The nanobody covered a patch of helix, strand and loop that brought together both ends of its target's chain. That target was a DUF55-domain-containing protein from Rhizophagus, possibly a single domain of it. All structures and binding effects described here were computed and are not experimental findings.

Target sequence: MKFWIGVVSNDHVKIGIKEGFAQFGHGKLSPIKRLGNGDIIIYYSPREEMNVKSLAIKGFTAIGVVEGKIPYNPPGPARVKVKYLKTKKYLHIHDVLDNLTFIKNKKRWGILFRRSLFEINKQDFMLILKNMVDEEIYKQFE

Starting nanobody, numbered sequentially rather than by an antibody scheme: DVQLQASGGGSVQAGGSLRLSCVASQNISDFILMGWYRQVPGSQRERVALIAVDSADYAGSVEGRFTISRDNAKNSIYLQMNNLKPEDSAVYYCRALLDTAYWGQGTQVTVSS

Predicted structure:
């Protein structure tokens, strides 16, 4: 079981939650190939939409479990099936910035989120999870 | 309403093996996660193992000795417990996550030295 951060605008996160899928890098295949079934994805959303004039979010917006591959049919997007956890709130990055071990340069933390998909350790996953879900869900992983 | 039925507990000497079973009232493919937890009197329930599709996660104290598995056709998950130690003695619970968490009733495991 691996833990991942995916960088996606919140409007696309909402579509993915509604339809039960994930995609990254505007539907590129290479991120999807890295995911295993039963891996956990945390979405980070810089903004509500890809438009730079849209509302800034700068936070974690969803958590889900990879269920399986969706047959890849180009030119359509590469996707995986995901079941999303029930979350009680978004988590703004500045609320946890000092405690995330993958953030080594706190002055330039934003550069890390230019990647579409990257792996994190369980400690960082647990910190994000604790702040986003009810205690009953959090305790399942503790 | 989701119902989980745990079984397979018992008494065994240290170094022995047991296999726990948990049967769900619905297709286990519908759950986000399932797992096994244990509780010693006076302590909180602790995670033993989780399973999501093809991935498993184990507590460090049981890694290499315990194996979680699932059988969708039988709507069941299992915990194979090998090389049991007295500190593994507890009530074992199965759990499933769907919209919320659902717990089975416990099954007692007792390991004598």
């Amino acid at each position: 079981m691996k833990f991942w951060i995916g960088v996606v605008s919140n409007d696309h996160v909402k579509i993915g939650i509604k339809e039960g899928f994930a995609q990254f890098g505007h539907g590129k295949l290479s991120p999807i190939k890295r995911l295993g079934n039963g891996d956990i994805i945390i979405y980070y959303s810089p903004r509500e939409e890809m438009n730079v004039k849209s509302l800034a979010i700068k936070g974690f917006t969803a958590i889900g479990v990879v269920e399986g591959k969706i047959p890849y049919n180009p030119p359509g997007p590469a996707r995986v099936k995901v079941k999303y956890l029930k979350t009680k709130k978004y988590l703004h990055i500045h609320d946890v910035l000092d405690n995330l071990t993958f953030i080594k340069n706190k002055k330039r933390w934003g550069i890390l989120f230019r990647r579409s998909l990257f792996e994190i350790n369980k400690q960082d996953f647990m910190l994000i999870l604790k702040n986003m879900v009810d205690e009953e869900i959090y305790k399942q992983f503790e | 309403d989701v119902q989980l039925q745990a079984s397979g507990g018992g008494s065994v000497q240290a170094g022995g093996s047991l296999r726990l079973s948990c049967v769900a009232s619905q297709n286990i493919s519908d759950f986000i996660l399932m797992g096994w937890y244990r509780q010693v009197p006076g302590s909180q329930r602790e995670r033993v193992a989780l399973i999501a599709v093809d991935s498993a996660d184990y507590a460090g104290s049981v890694e290499g000795r315990f194996t979680i598995s699932r059988d969708n056709a039988k709507n069941s998950i299992y915990l194979q417990m090998n090389n049991l130690k007295p500190e593994d003695s507890a009530v074992y619970y199965c759990r499933a996550l769907l919209d919320t968490a659902y717990w089975g009733q416990g099954t007692q495991v007792t390991v004598s030295s």

With Leu33 to Phe in CDR1 and Ser55 to Val in CDR2, the complex was predicted to be far more loosely bound. Leu33 had rested against target Gln140 and Phe141, and Ser55 had hydrogen-bonded to the backbone of target Asn37. The variant could not be placed reliably, so neither the bulkier ring nor the lost hydroxyl could be singled out.

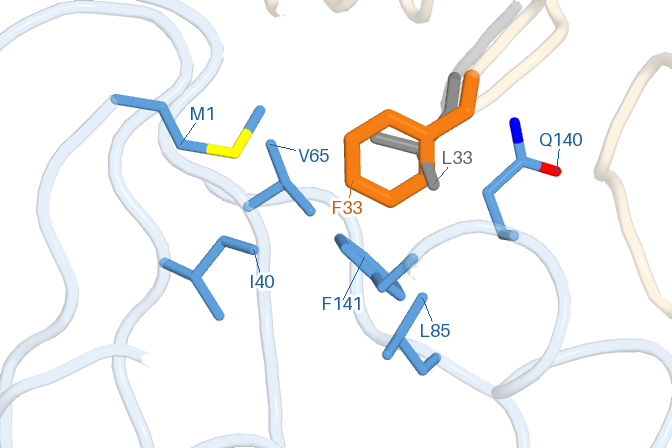
Leu33 to Phe near target Gln140 and Phe141, with the old side chain gray, the new one orange and target residues blue. The close-ups each come from a single predicted structure, whose polar contacts are dashed; a bond that most other predictions lack is treated as absent in the text.

Arg95 to Gly and Leu97 to Val modified CDR3, and predicted affinity rose sharply. Arg95 had formed a salt bridge with target Glu136 and lain against Gln140, which glycine only grazed. Val97 kept leucine's contacts with target Ile137 and Gln140. Binder Leu33 and Leu50 lost touch with Gln140, but Tyr37 and the Ala96 backbone gained hydrogen bonds to it, and Ala101 settled against it. Smaller residues may have let the glutamine sit more snugly. This variant became the running best.

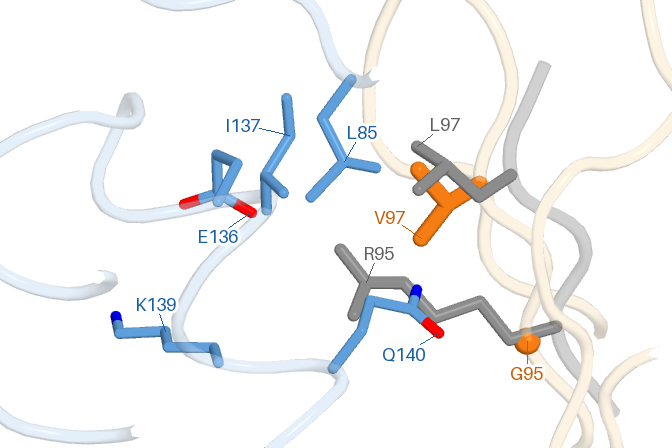
Arg95 to Gly and Leu97 to Val beside target Glu136, Ile137 and Gln140.

Leu33 to Ile, made alone, improved predicted binding and was carried forward. Leucine now touched only target Phe141, whereas isoleucine reached Gln140 as well. Branching closer to the backbone apparently suited this spot, even though the backbone of binder Asp30 lost its hydrogen bond to target Lys83.

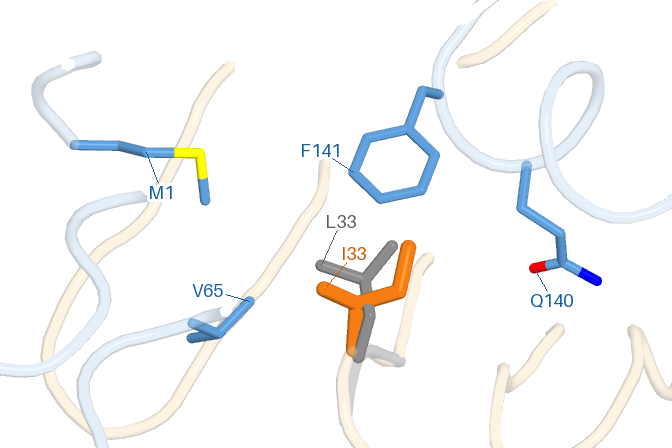
Leu33 to Ile beside target Gln140 and Phe141.

Relative to the running best, Ala101 to Ser in CDR3 gave an equivalent binder in the model and was not kept. Alanine had touched target Glu136 and Gln140, and serine hydrogen-bonded to the backbone of the former and to the latter. Such bonds replace bonds to water, which may explain why they added so little.

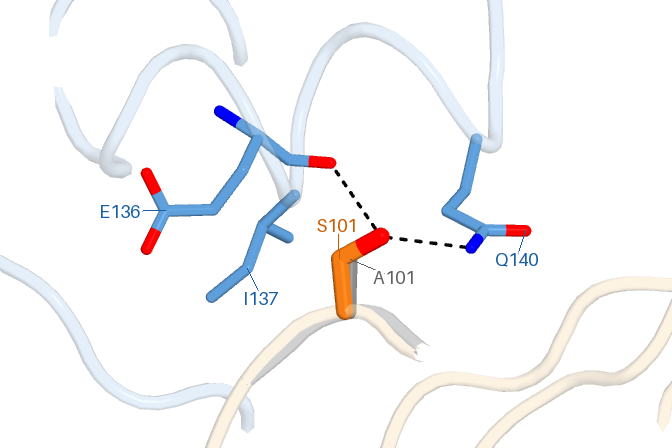
Ala101 to Ser beside target Glu136, Ile137 and Gln140.

With Ser29 to Glu in CDR1 and Ala101 to Ser together, the predicted association seemed to hold. Ser101 made the same bonds as before, while position 29 lost its backbone hydrogen bond to target Lys83 and merely brushed Lys83 and Glu67. That bond appeared dispensable, and the running best stood.

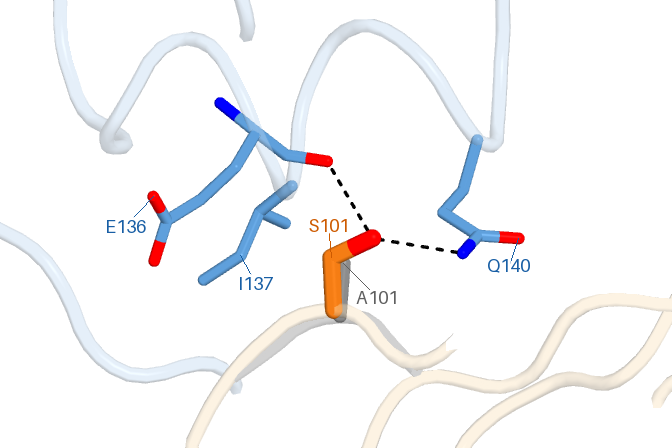
Ala101 to Ser with target Glu136, Ile137 and Gln140.

With Ile33 to His, Asp54 to Leu in CDR2 and Asp99 to Phe in CDR3, the modelled complex seemed much more loosely bound. No dependable arrangement emerged. Histidine put a polar ring where isoleucine had met target Phe141, and leucine could not repeat Asp54's hydrogen bond to target Asn37. Asp99 had only skimmed target Lys86 and Ile137. The cause remained unresolved.

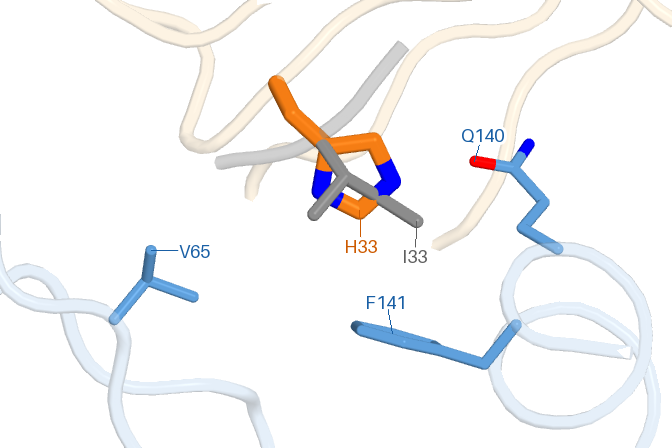
Ile33 to His near target Val65, Gln140 and Phe141.

When Ser29 to Glu was paired with Asp99 to Glu, predicted affinity held steady. This time Glu29 retained the backbone bond to target Lys83, and Glu99 remained at the fringe near Lys86 and Ile137. Binder Asp54 let go of target Asn37 at no evident cost. Neither mutation was adopted here.

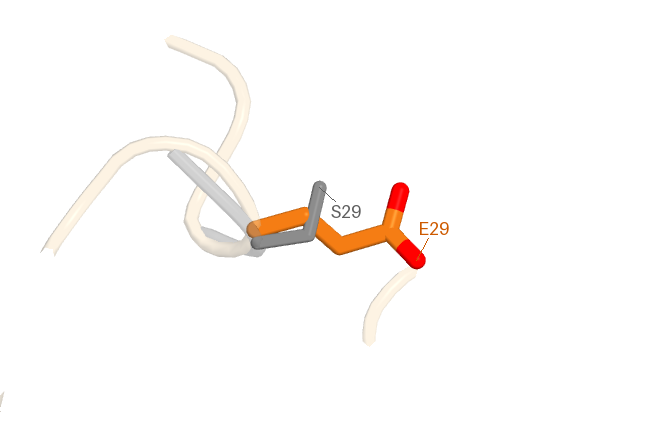
Ser29 to Glu, with no target residue close enough to be drawn.

Asp30 to Ser in CDR1, Asp54 to Glu and Gly95 to Asp together greatly worsened predicted binding. Ser30 gained a backbone bond to target Lys83, Glu54 preserved the bond to Asn37, and binder Arg45 reached target Lys139. Asp95 hydrogen-bonded to target Gln140, but binder Tyr37 lost all its contacts with that residue. A side chain at position 95 may have displaced a more valuable partner, although it was not tested alone.

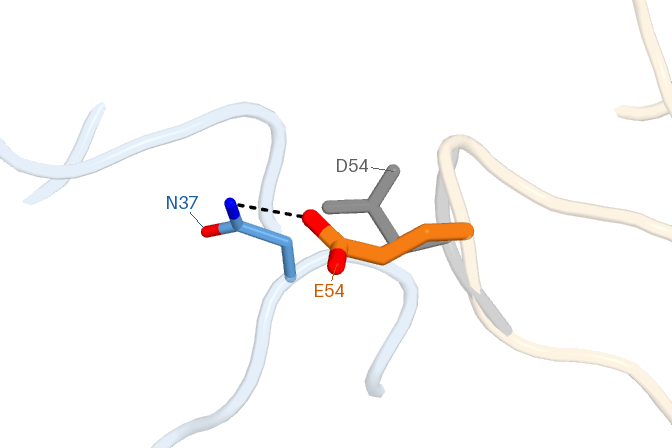
Asp54 to Glu beside target Asn37.

Leu50 to Phe and Asp57 to Leu in CDR2, with Asp99 to Glu, made a better predicted binder than the running best. Phe50 kept leucine's contact with target Phe141 and extended to Met1. Position 57 gave up Met1 and a salt bridge with target Lys122, lying against that lysine instead, while Glu99 stayed peripheral.

Elsewhere, binder Arg47 bonded to the backbone of target Glu142, Trp103 bonded to Glu136 and Ala101 reached Ile137, while Tyr37 lost one bond to Gln140. Broader nonpolar packing plausibly helped, though the two CDR2 mutations were never separated. All three were carried forward.

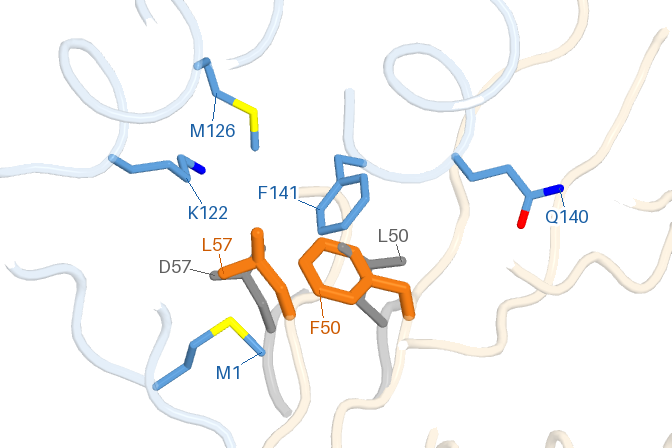
Leu50 to Phe and Asp57 to Leu among target Met1, Lys122 and Phe141.

With Val53 to Ile in CDR2 and Tyr102 to Gln in CDR3, the predicted association deteriorated markedly. Ile53 kept valine's contacts with target Gly38 and Glu67 but lost Asn37. Gln102 preserved the backbone bond to target Gln140, and binder Tyr37 regained its bond there. These modest shifts did not explain so large a decline.

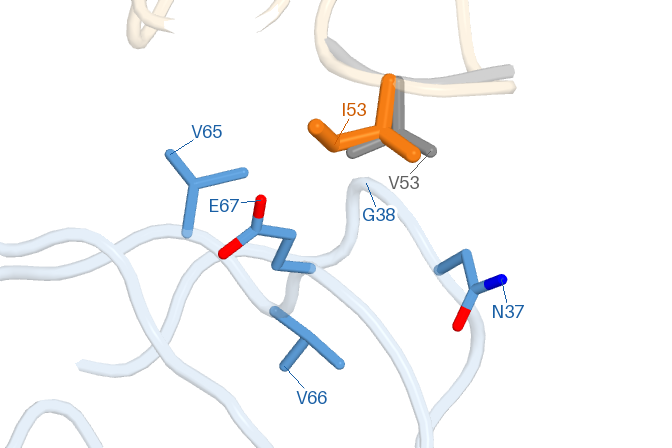
Val53 to Ile beside target Asn37, Gly38 and Glu67.

With Val53 to Thr and Gly95 to Lys, the complex was computed to be far more loosely bound, and its geometry was uncertain. Threonine brought a hydroxyl to valine's spot by target Gly38. Lysine returned a long, charged side chain to the space beside target Gln140, possibly crowding it. Either could have been responsible.

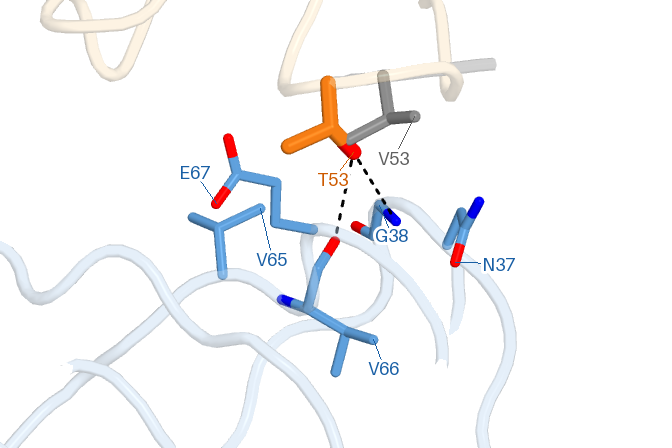
Val53 to Thr near target Asn37, Gly38 and Glu67.

Val97 to Leu restored the original residue, and predicted affinity was essentially unchanged. Leucine still touched target Ile137 and traded packing on Gln140 for a backbone bond to it and contact with Phe141. Binder Ala101 lost Ile137. This tolerance suggested that the earlier CDR3 gain owed more to Gly95. Val97 stayed.

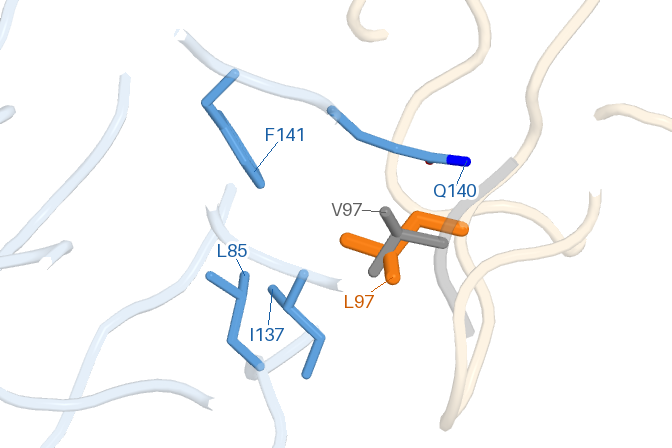
Val97 to Leu among target Ile137, Gln140 and Phe141.

Ile33 to Val weakened predicted binding and was set aside. One carbon shorter, valine touched target Phe141 but no longer Gln140. Binder Tyr37 regained a bond to Gln140, but Ala101 lost target Ile137 and Trp103 lost its bond to Glu136. Position 33 seemed to need isoleucine's reach as well as its branching.

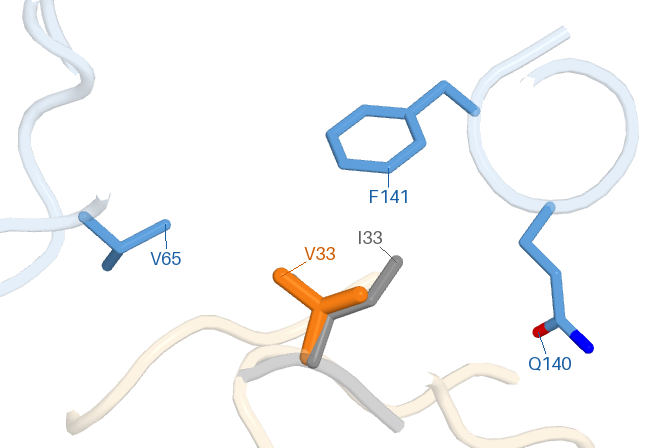
Ile33 to Val beside target Gln140 and Phe141.

Relative to the running best, Phe31 to Ile in CDR1, Val53 to Arg and Leu57 to Phe made a much poorer predicted binder, with no trustworthy placement. Phe31 had scarcely met target Glu67 and Lys83, and Leu57 had leaned on Lys122. Arginine may have been too large for valine's spot against target Asn37 and Gly38, but its effect was not isolated.

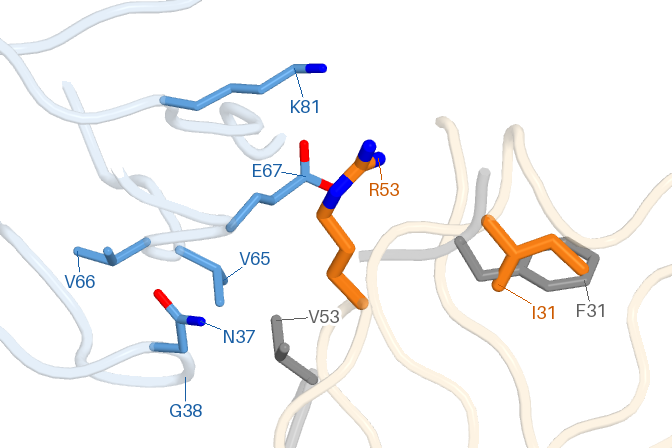
Val53 to Arg and Phe31 to Ile near target Asn37, Gly38 and Glu67.

With Ile32 to Leu and Ile33 to Asp in CDR1 and Ala56 to Phe in CDR2, the modelled association deteriorated severely, leaving the new contacts unknown. Ile32 had nestled against target Val65, Lys83 and Leu85, while Ala56 had hardly reached Met1. A charge at position 33, beside target Phe141, was a plausible liability among the three.

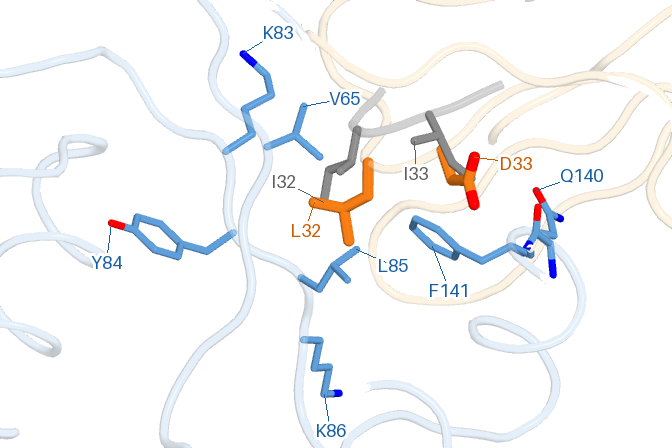
Ile32 to Leu and Ile33 to Asp, laid onto the earlier design's pose, near target Val65, Leu85 and Phe141.

The best design overall combined Leu33 to Ile, Leu50 to Phe, Asp57 to Leu, Arg95 to Gly, Leu97 to Val and Asp99 to Glu. It was predicted to bind far better than the start, with a confidently modelled interface.

Final nanobody: DVQLQASGGGSVQAGGSLRLSCVASQNISDFIIMGWYRQVPGSQRERVAFIAVDSALYAGSVEGRFTISRDNAKNSIYLQMNNLKPEDSAVYYCGAVLETAYWGQGTQVTVSS

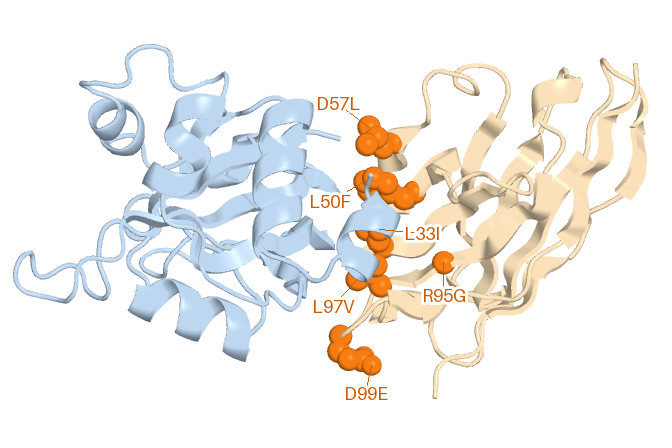
The final complex, with the target pale blue, the binder pale orange and side chains that differ from the start as orange spheres.

The predictions favored a binder built around target Gln140 and Phe141. Gln140 was held by binder Tyr37 and the backbones of Ala96 and Tyr102, with glycine at 95 apparently leaving it room. Phe141 was best met by isoleucine at 33, aromatic Phe50 and framework Arg47. Valine or leucine at 97 covered target Ile137, while Ile32 and Val53 occupied the patches around target Val65 and Gly38.

Conservative or polar changes at binder positions 29, 99 and 101 made little predicted difference, and the salt bridges from 57 and 95 appeared expendable. The predictions argued against shortening Ile33. Less certainly, since these mutations came only in combinations, they disfavored rings or charge at 33, charged side chains at 95 and replacement of Val53.